# Fitting a minibinder to the tyrosine-rich strands and loops of a bacterial peptidase

A binder at this site faced two chemical demands. The target's strands offered aromatic and aliphatic side chains to cover, while an adjoining loop carried charged groups that are costly to pull out of water. The target was an ImmA/IrrE family metallo-endopeptidase from Streptococcus uberis, and the binder was a helical protein of 85 residues. All structures and binding effects described here were computed, not measured.

Target sequence: MTAEELCESHGIPIYYFEGNDIDKEGIYNPYYNAIAINSNLDGIKKKKVIYHEFGHKDHTINFYNIHREKAEAQANRKMIRCLLEEYLPQLEDISEFNYIQFMEFAELTTNAEEAIILEELRKLVGN

Starting binder: GVEEIIKKMKEIVEKYKGNIEKLVKEFMKALKELQDKYNPKEVVKKYPEFKEVLIKMKKIIRENKEKVKKVVDVDDLLSVYILLQ

The predicted pose of the binder on its target:
Amino acid sequence: MTAEELCESHGIPIYYFEGNDIDKEGIYNPYYNAIAINSNLDGIKKKKVIYHEFGHKDHTINFYNIHREKAEAQANRKMIRCLLEEYLPQLEDISEFNYIQFMEFAELTTNAEEAIILEELRKLVGN
Amino acid sequence: GVEEIIKKMKEIVEKYKGNIEKLVKEFMKALKELQDKYNPKEVVKKYPEFKEVLIKMKKIIRENKEKVKKVVDVDDLLSVYILLQ
């Protein structure tokens, strides 16, 4: 299931804007319940932005305005979870999972992101 | 009704050509009024003049990025792009 298909299955259409017009990568619009994505993005960068904005679907406007940093952290965690859910089925055996290879695939680089990967992996595999 | 709001939008784009910041502010105010009273995605399907003024507004945004971002939230600007798709 693609990132676009995941969003559509939740009733969240994806629209594109000309990246030269607006200096933003993407945004979740709660009025239209839709995600707008910069048309200059492609590949894994585009997918990460879609999943990040999808992570805002349950944030009310009030929550986001009061707890912006927490909302952004939650969206980043959701993005990592979505990438894991996409990545793990491609392995023949879950014991083959290598977080360094996953981080390279996902273009993730920080110790905080590594910690989130291991936490979300544990939840997905029931440990 | 909705025709009056659309007519107002058309007048704003013509009347304030010389003052982009006021043009954009007044246009977004009218768009919010339309969003509050009607379903904009249905209006754009039924009223070609609404689509036409949205196209004009998109061009204005594109040509005046620095002025536009000073006076309106980018989230509100994206409504124009969403409605044209």

Each mutant was built on the running best, the most favorable design up to that point. All mutations were in the binder, and residues belong to the binder unless identified as the target's.

## 1. Y38H, D75V and L83I

Y38, in a loop, only grazed target Y31. On helix 5, D75 lay against target I27 and L83 against target Y32. With Y38H, D75V and L83I made together, binding was predicted to be better, and this mutant became the running best.

V75 touched target I27 and Y31 and formed a backbone hydrogen bond to target N29. I83 stayed on target Y32, while H38 had no lasting contact. Elsewhere, S79 gained a hydrogen bond to target N29 and K69 a salt bridge to target D23, although K41 lost its hydrogen bond to target Y15. Removing a carboxylate from beside an isoleucine plausibly helped, but no mutation was tested alone.

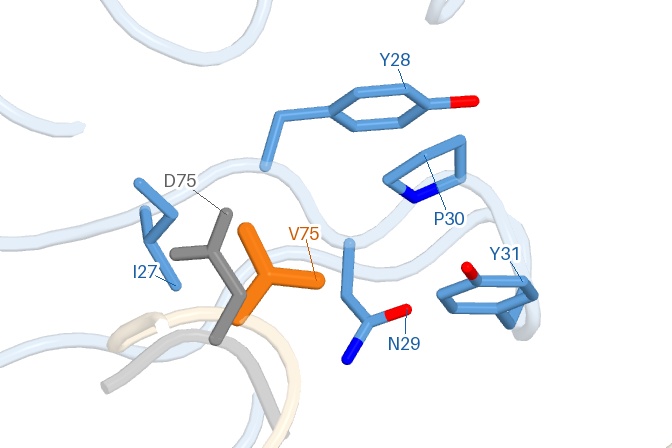
D75V beside target I27, N29 and Y31, with the old side chain in gray, the new one in orange and target residues in blue. In every panel, a dashed line is a polar contact in that particular model; some don't hold up in repeat predictions, and the text doesn't count them.

## 2. Q35R

Q35, on helix 2, rested against target Y32 and hydrogen-bonded to it. The Q35R variant was predicted to gain affinity and was carried forward.

R35 lay against target Y31 instead, and the salt bridge from K69 to target D23 disappeared. Arginine's flat, positive guanidinium group pairs well with aromatic rings, which may explain the gain.

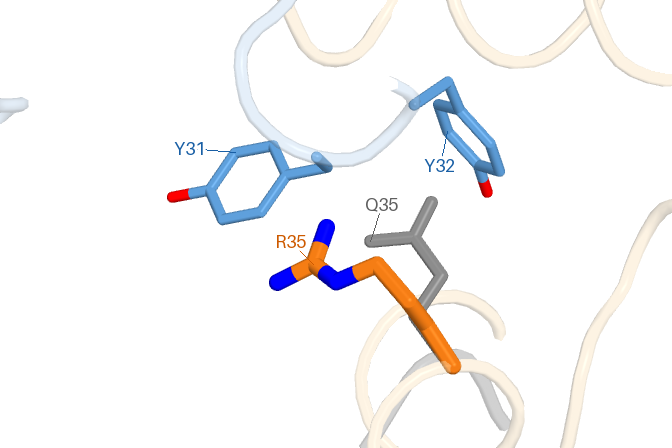
Q35R with target Y31 and Y32.

## 3. R35L

R35L replaced the arginine on target Y31 with a shorter, nonpolar side chain. Checked in silico, it looked like a large downgrade, so R35 stayed.

The complex could not be modelled with confidence, leaving no new contacts to interpret. The result suggested that hydrophobicity alone did not satisfy this position.

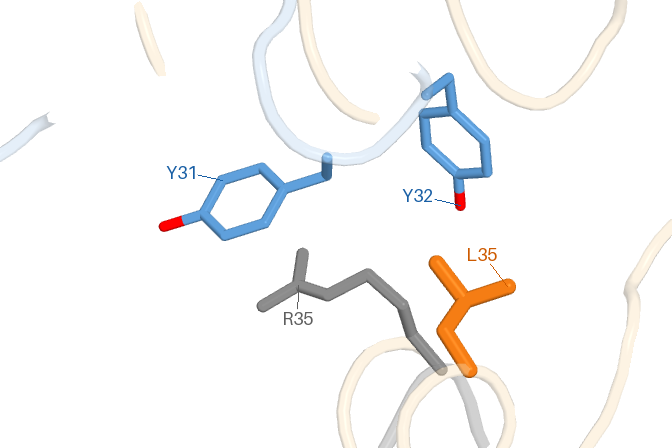
R35L laid onto the earlier design's pose, near target Y31 and Y32.

## 4. K65R, V75S and L78F

K65, on helix 4, hydrogen-bonded to the backbone of target N20 and touched target D21. V75 met target I27, N29 and Y31, and L78 nestled among target F17, I22, I27 and A36. With K65R, V75S and L78F, predicted affinity fell steeply, and none was kept.

No reliable binding arrangement emerged. Phenylalanine may have crowded the hydrophobic patch, or serine may have given up useful packing, but the effects could not be separated.

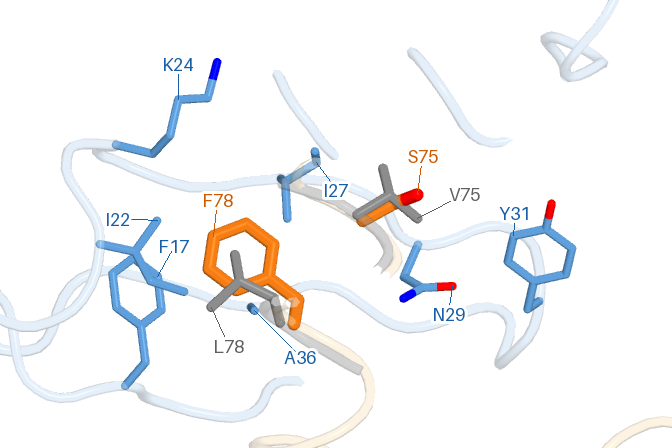
L78F and V75S among target F17, I22, I27, N29, Y31 and A36.

## 5. I82V

I82, on helix 5, contacted target Y15, N29, Y32 and A36. Consider I82V, which trimmed away one carbon and greatly worsened modelled binding. The isoleucine was retained.

V82 still reached target Y15 and Y32 but lost the others, and L78 also came away from target A36. Isoleucine's extra length apparently helped fill the space over the strands.

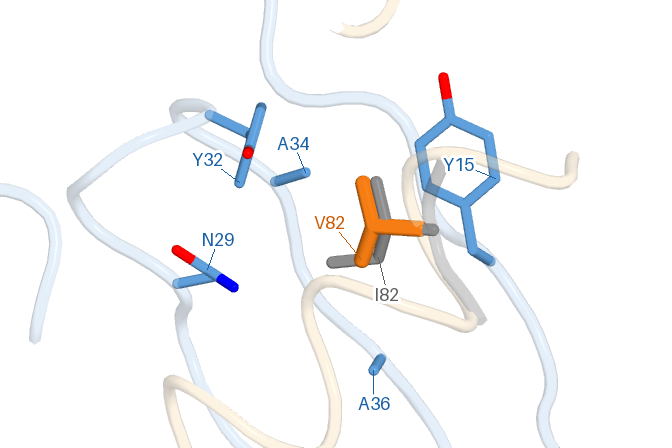
I82V with target Y15, N29, Y32, A34 and A36.

## 6. R35M, R62K and Y81I

R35 leaned on target Y31, and R62, on helix 4, on target D21. Y81, on helix 5, covered target F17, D21 and I22 and hydrogen-bonded to that aspartate. When R35M, R62K and Y81I went ahead, the running best remained by far the better predicted binder.

The mutant could not be placed confidently on the target. Losing either the guanidinium at 35 or the phenol at 81 could have been costly, and R62K could not be cleared of blame.

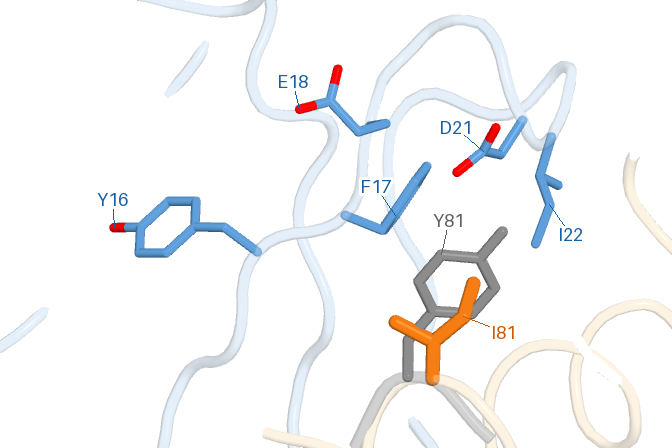
Y81I near target F17, D21 and I22.

## 7. K69Q and V74E

K69, on helix 4, only brushed target D23, while V74, on helix 5, sat against target K24. With K69Q and V74E made, binding was expected to be better, and the pair entered the running best.

Q69 settled against target I22 and D23 and hydrogen-bonded to the latter's backbone. K65 now reached target D23 too. E74 lay against target K24, a complementary charge, although no salt bridge appeared. A closer fit to the loop probably helped, but the credit belonged to the pair.

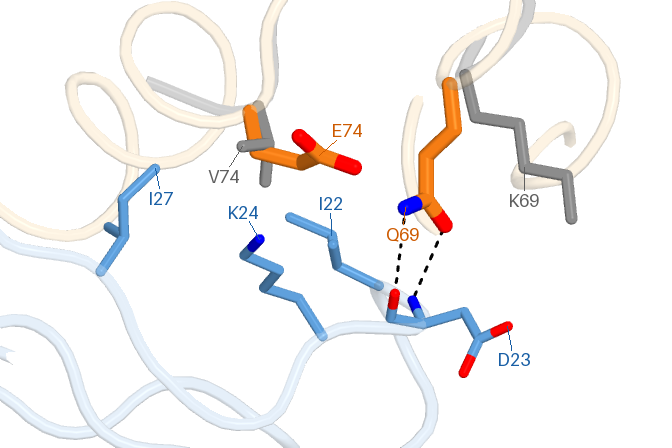
V74E and K69Q beside target I22, D23, K24 and I27.

## 8. I61N, R62Q and I82Q

On helix 4, I61 touched target I22 and R62 touched target D21, while I82 sat among target Y15, N29, Y32 and A36. The variant carrying I61N, R62Q and I82Q was predicted to lose much of its affinity and was set aside.

Its position on the target was uncertain. Exchanging two isoleucines for amides may have placed polar groups where they could neither stay hydrated nor find partners.

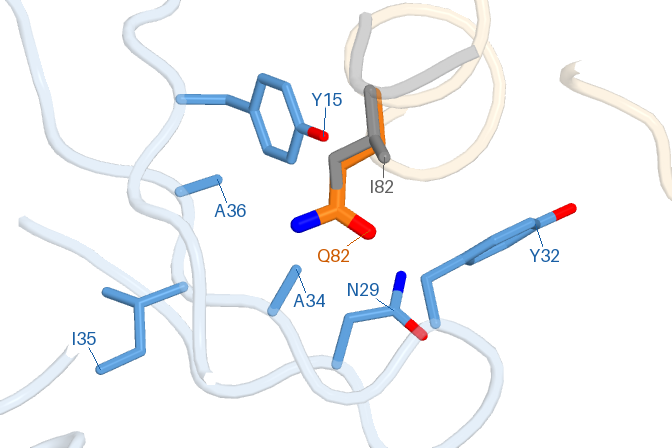
I82Q laid onto the earlier design's pose, among target Y15, N29, Y32 and A36.

## 9. R35M, K41W and I83L

R35 contacted target Y31, while K41, on helix 3, and I83 both met target Y32. Checked in silico, R35M, K41W and I83L together looked like a severe downgrade and were dropped.

There was no trustworthy complex to inspect. As in mutants 3 and 6, a nonpolar residue had replaced R35, making that change a suspect, though the bulky tryptophan could also have interfered.

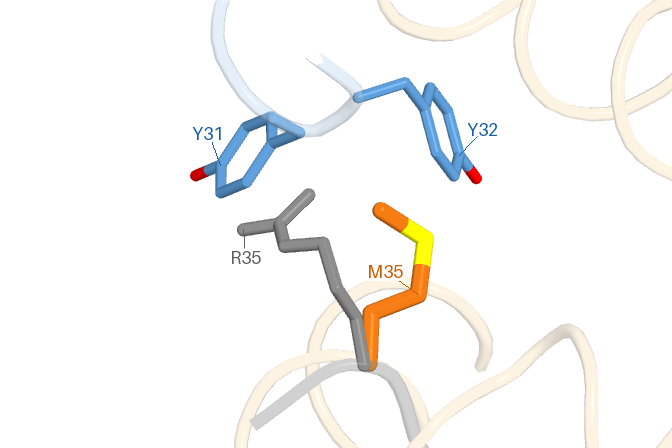
R35M beside target Y31 and Y32.

## 10. S79G

S79, on helix 5, hydrogen-bonded to target N29 and touched target Y32. With S79G, computed affinity stayed about where it was, and the running best kept its serine.

G79 made only glancing contact with those residues, while V75 gained packing against target N29. The serine's hydrogen bond seemed to offer little net benefit, as often happens when water can serve the same partner.

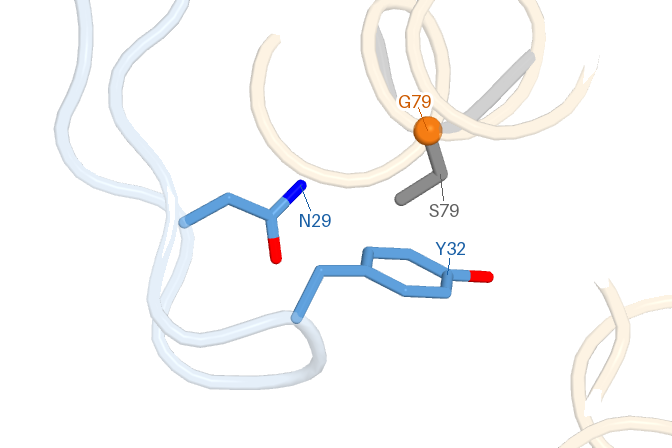
S79G with target N29 and Y32.

## 11. I61L, S79N and Q85E

I61 met target I22, and S79 met target N29 and Y32. The terminal Q85 lay on target Y15 and hydrogen-bonded to the backbone of target Y16. Consider I61L, S79N and Q85E, which together sharply worsened predicted binding and were not retained.

No dependable pose was found, so contacts could not explain the loss. Altered branching at 61, added bulk at 79 and a new charge at 85 were all possible causes.

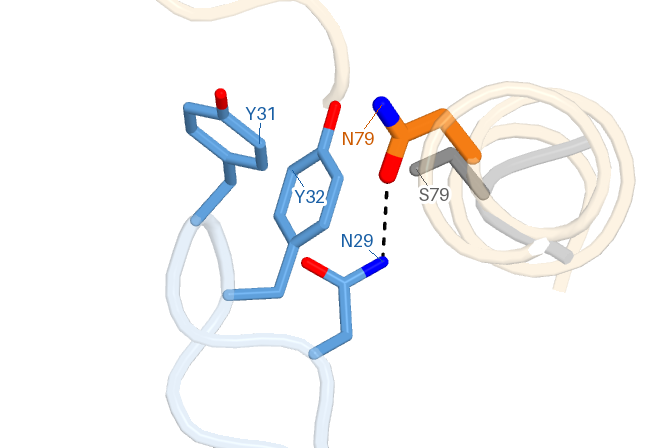
S79N near target N29, Y31 and Y32.

## 12. L78V and Q85I

L78 occupied the patch formed by target F17, I22, I27 and A36, and Q85 engaged target Y15 and Y16. Once L78V and Q85I were introduced, the running best was predicted to be much the stronger binder and held its place.

V78 no longer reached target I22, and I85 kept target Y15 but lost the backbone hydrogen bond. Packing also lapsed between I61 and target I22, V75 and target I27, and S79 and target Y32. The pair seemed to loosen the interface well beyond the mutated positions.

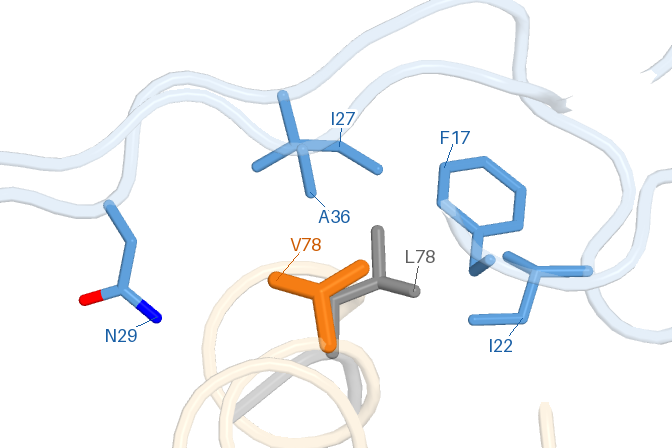
L78V among target F17, I22, I27, N29 and A36.

## 13. S79N

S79N, now alone, enlarged the serine that touched target N29 and Y32. With this mutation made, binding was expected to be far poorer, so serine remained.

N79 preserved both the hydrogen bond and the packing. However, P40 lost target Y32, I61 lost target I22, and Q69 no longer lay against target D23. Since glycine had been tolerated, the likely problem was bulk that shifted the binder. This mutation could have sufficed to spoil mutant 11.

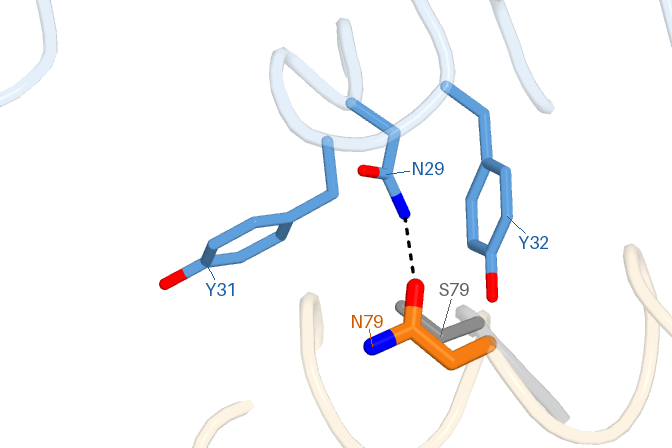
S79N with target N29, Y31 and Y32.

## 14. Y81E

Y81 spread across target F17, D21 and I22 and hydrogen-bonded to the aspartate. The Y81E variant was predicted to lose affinity and was not adopted.

E81 kept packing only on target F17 and brought a negative charge close to target D21. K58 lost its salt bridge to target E18, and L78 lost target A36. Repulsion and reduced packing probably outweighed a new salt bridge between E74 and target K24.

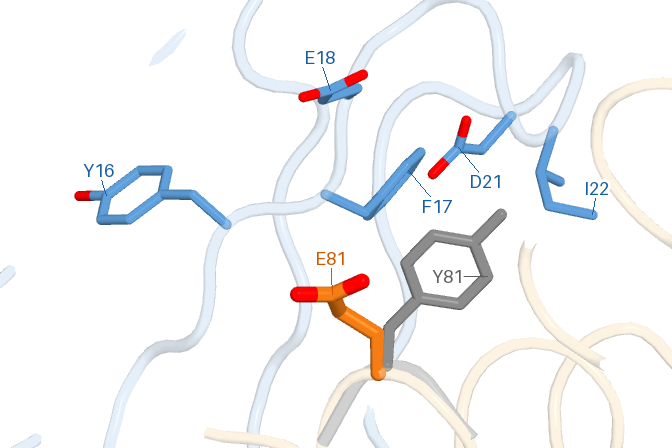
Y81E beside target F17, E18, D21 and I22.

## 15. I82F

I82 fitted between target Y15, N29, Y32 and A36. Consider I82F, which introduced an aromatic ring and worsened modelled binding, though less drastically than valine had. Isoleucine again stayed.

F82 touched target Y15, Y32 and A34. V75 and L78 picked up contacts, but L78 lost target I27 and Q85 lost target Y15. The ring apparently reseated the helix, suggesting that shape mattered here as well as hydrophobicity.

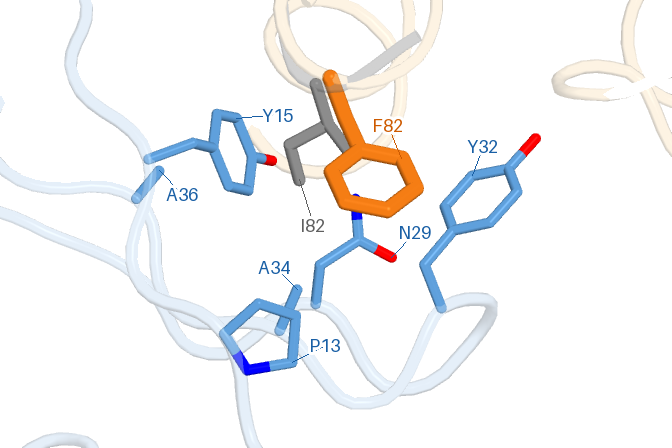
I82F among target Y15, N29, Y32, A34 and A36.

## 16. E74D and V75T

E74 rested on target K24, while V75 touched target I27 and Y31 and made a backbone hydrogen bond to target N29. When E74D and V75T went ahead, the running best was roughly matched in predicted binding and was left unchanged.

D74 merely skimmed target I22, K24 and I27. T75 kept the backbone bond and lay against target N29 and Y31. Preserving the charge at 74 and the branched shape at 75 may have been enough.

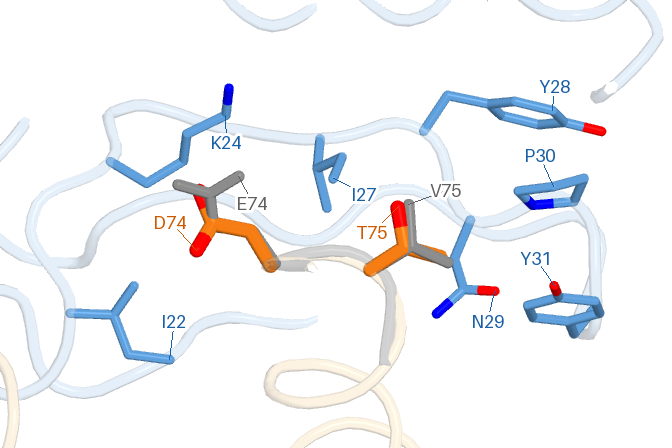
V75T and E74D near target I22, K24, I27, N29 and Y31.

## 17. E74K and D76F

E74 contacted target K24, whereas D76, also on helix 5, had no persistent partner on the target. With E74K and D76F made, binding was predicted to be poorer, and neither was kept.

K74 touched target I22 and K24 and hydrogen-bonded to the backbone of target D23, while F76 reached target Y31. Q69 gained a bond to the backbone of target D21, and K65 lost target D23. These mostly added contacts did not explain the decline. Placing lysine beside lysine might have contributed, but that change was not isolated.

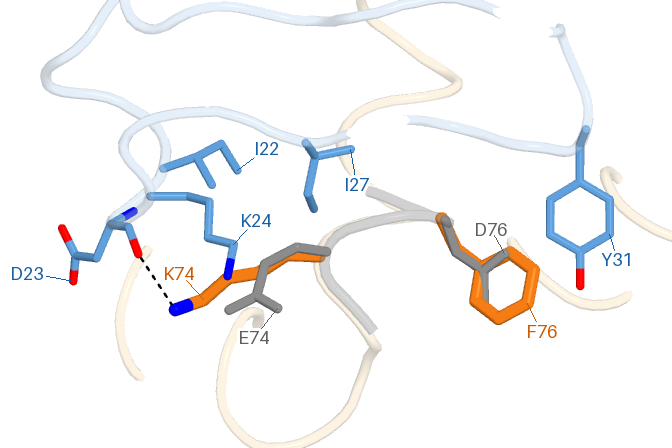
E74K and D76F with target I22, D23, K24 and Y31.

## The final design

The best design overall was mutant 7, which carried Q35R, Y38H, K69Q, V74E, D75V and L83I. It was predicted to bind far better than the starting binder, and its interface was modelled with confidence.

Final binder: GVEEIIKKMKEIVEKYKGNIEKLVKEFMKALKELRDKHNPKEVVKKYPEFKEVLIKMKKIIRENKEKVQKVVDEVDLLSVYIILQ

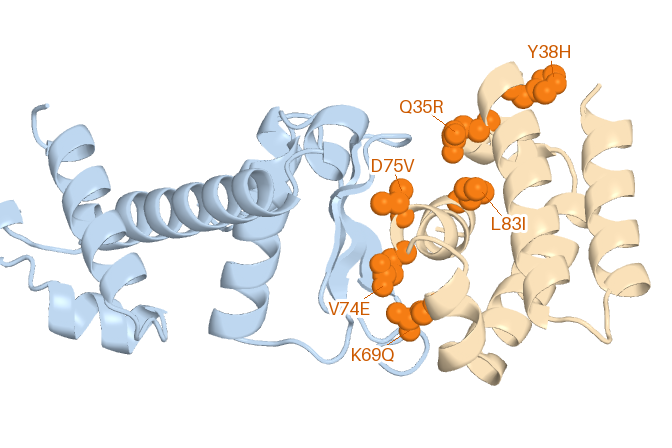
The whole final complex, with the target in pale blue, the binder in pale orange and the side chains that differ from the start as orange spheres.

## What this target wanted from a binder

The predictions favored a closely fitted hydrophobic face on helix 5, with leucine at 78 over target F17, I22, I27 and A36, and isoleucine at 82 between target Y15 and Y32. Tyrosine at 81 combined packing with a hydrogen bond to target D21, and arginine at 35 suited target Y31. Position 79 needed to stay small, as serine or glycine.

Combined mutations gave less direct support for valine or threonine at 75, glutamine at 69 against the target's loop backbone, and an acidic residue at 74 near target K24. The case for leucine at 78 likewise rested on combinations.

The predictions argued against a nonpolar replacement at 35, a smaller or bulkier residue at 82, added bulk at 79 and a negative charge at 81. They also gave no reason to chase contacts for their own sake, since a side chain could keep or gain partners while predicted binding declined.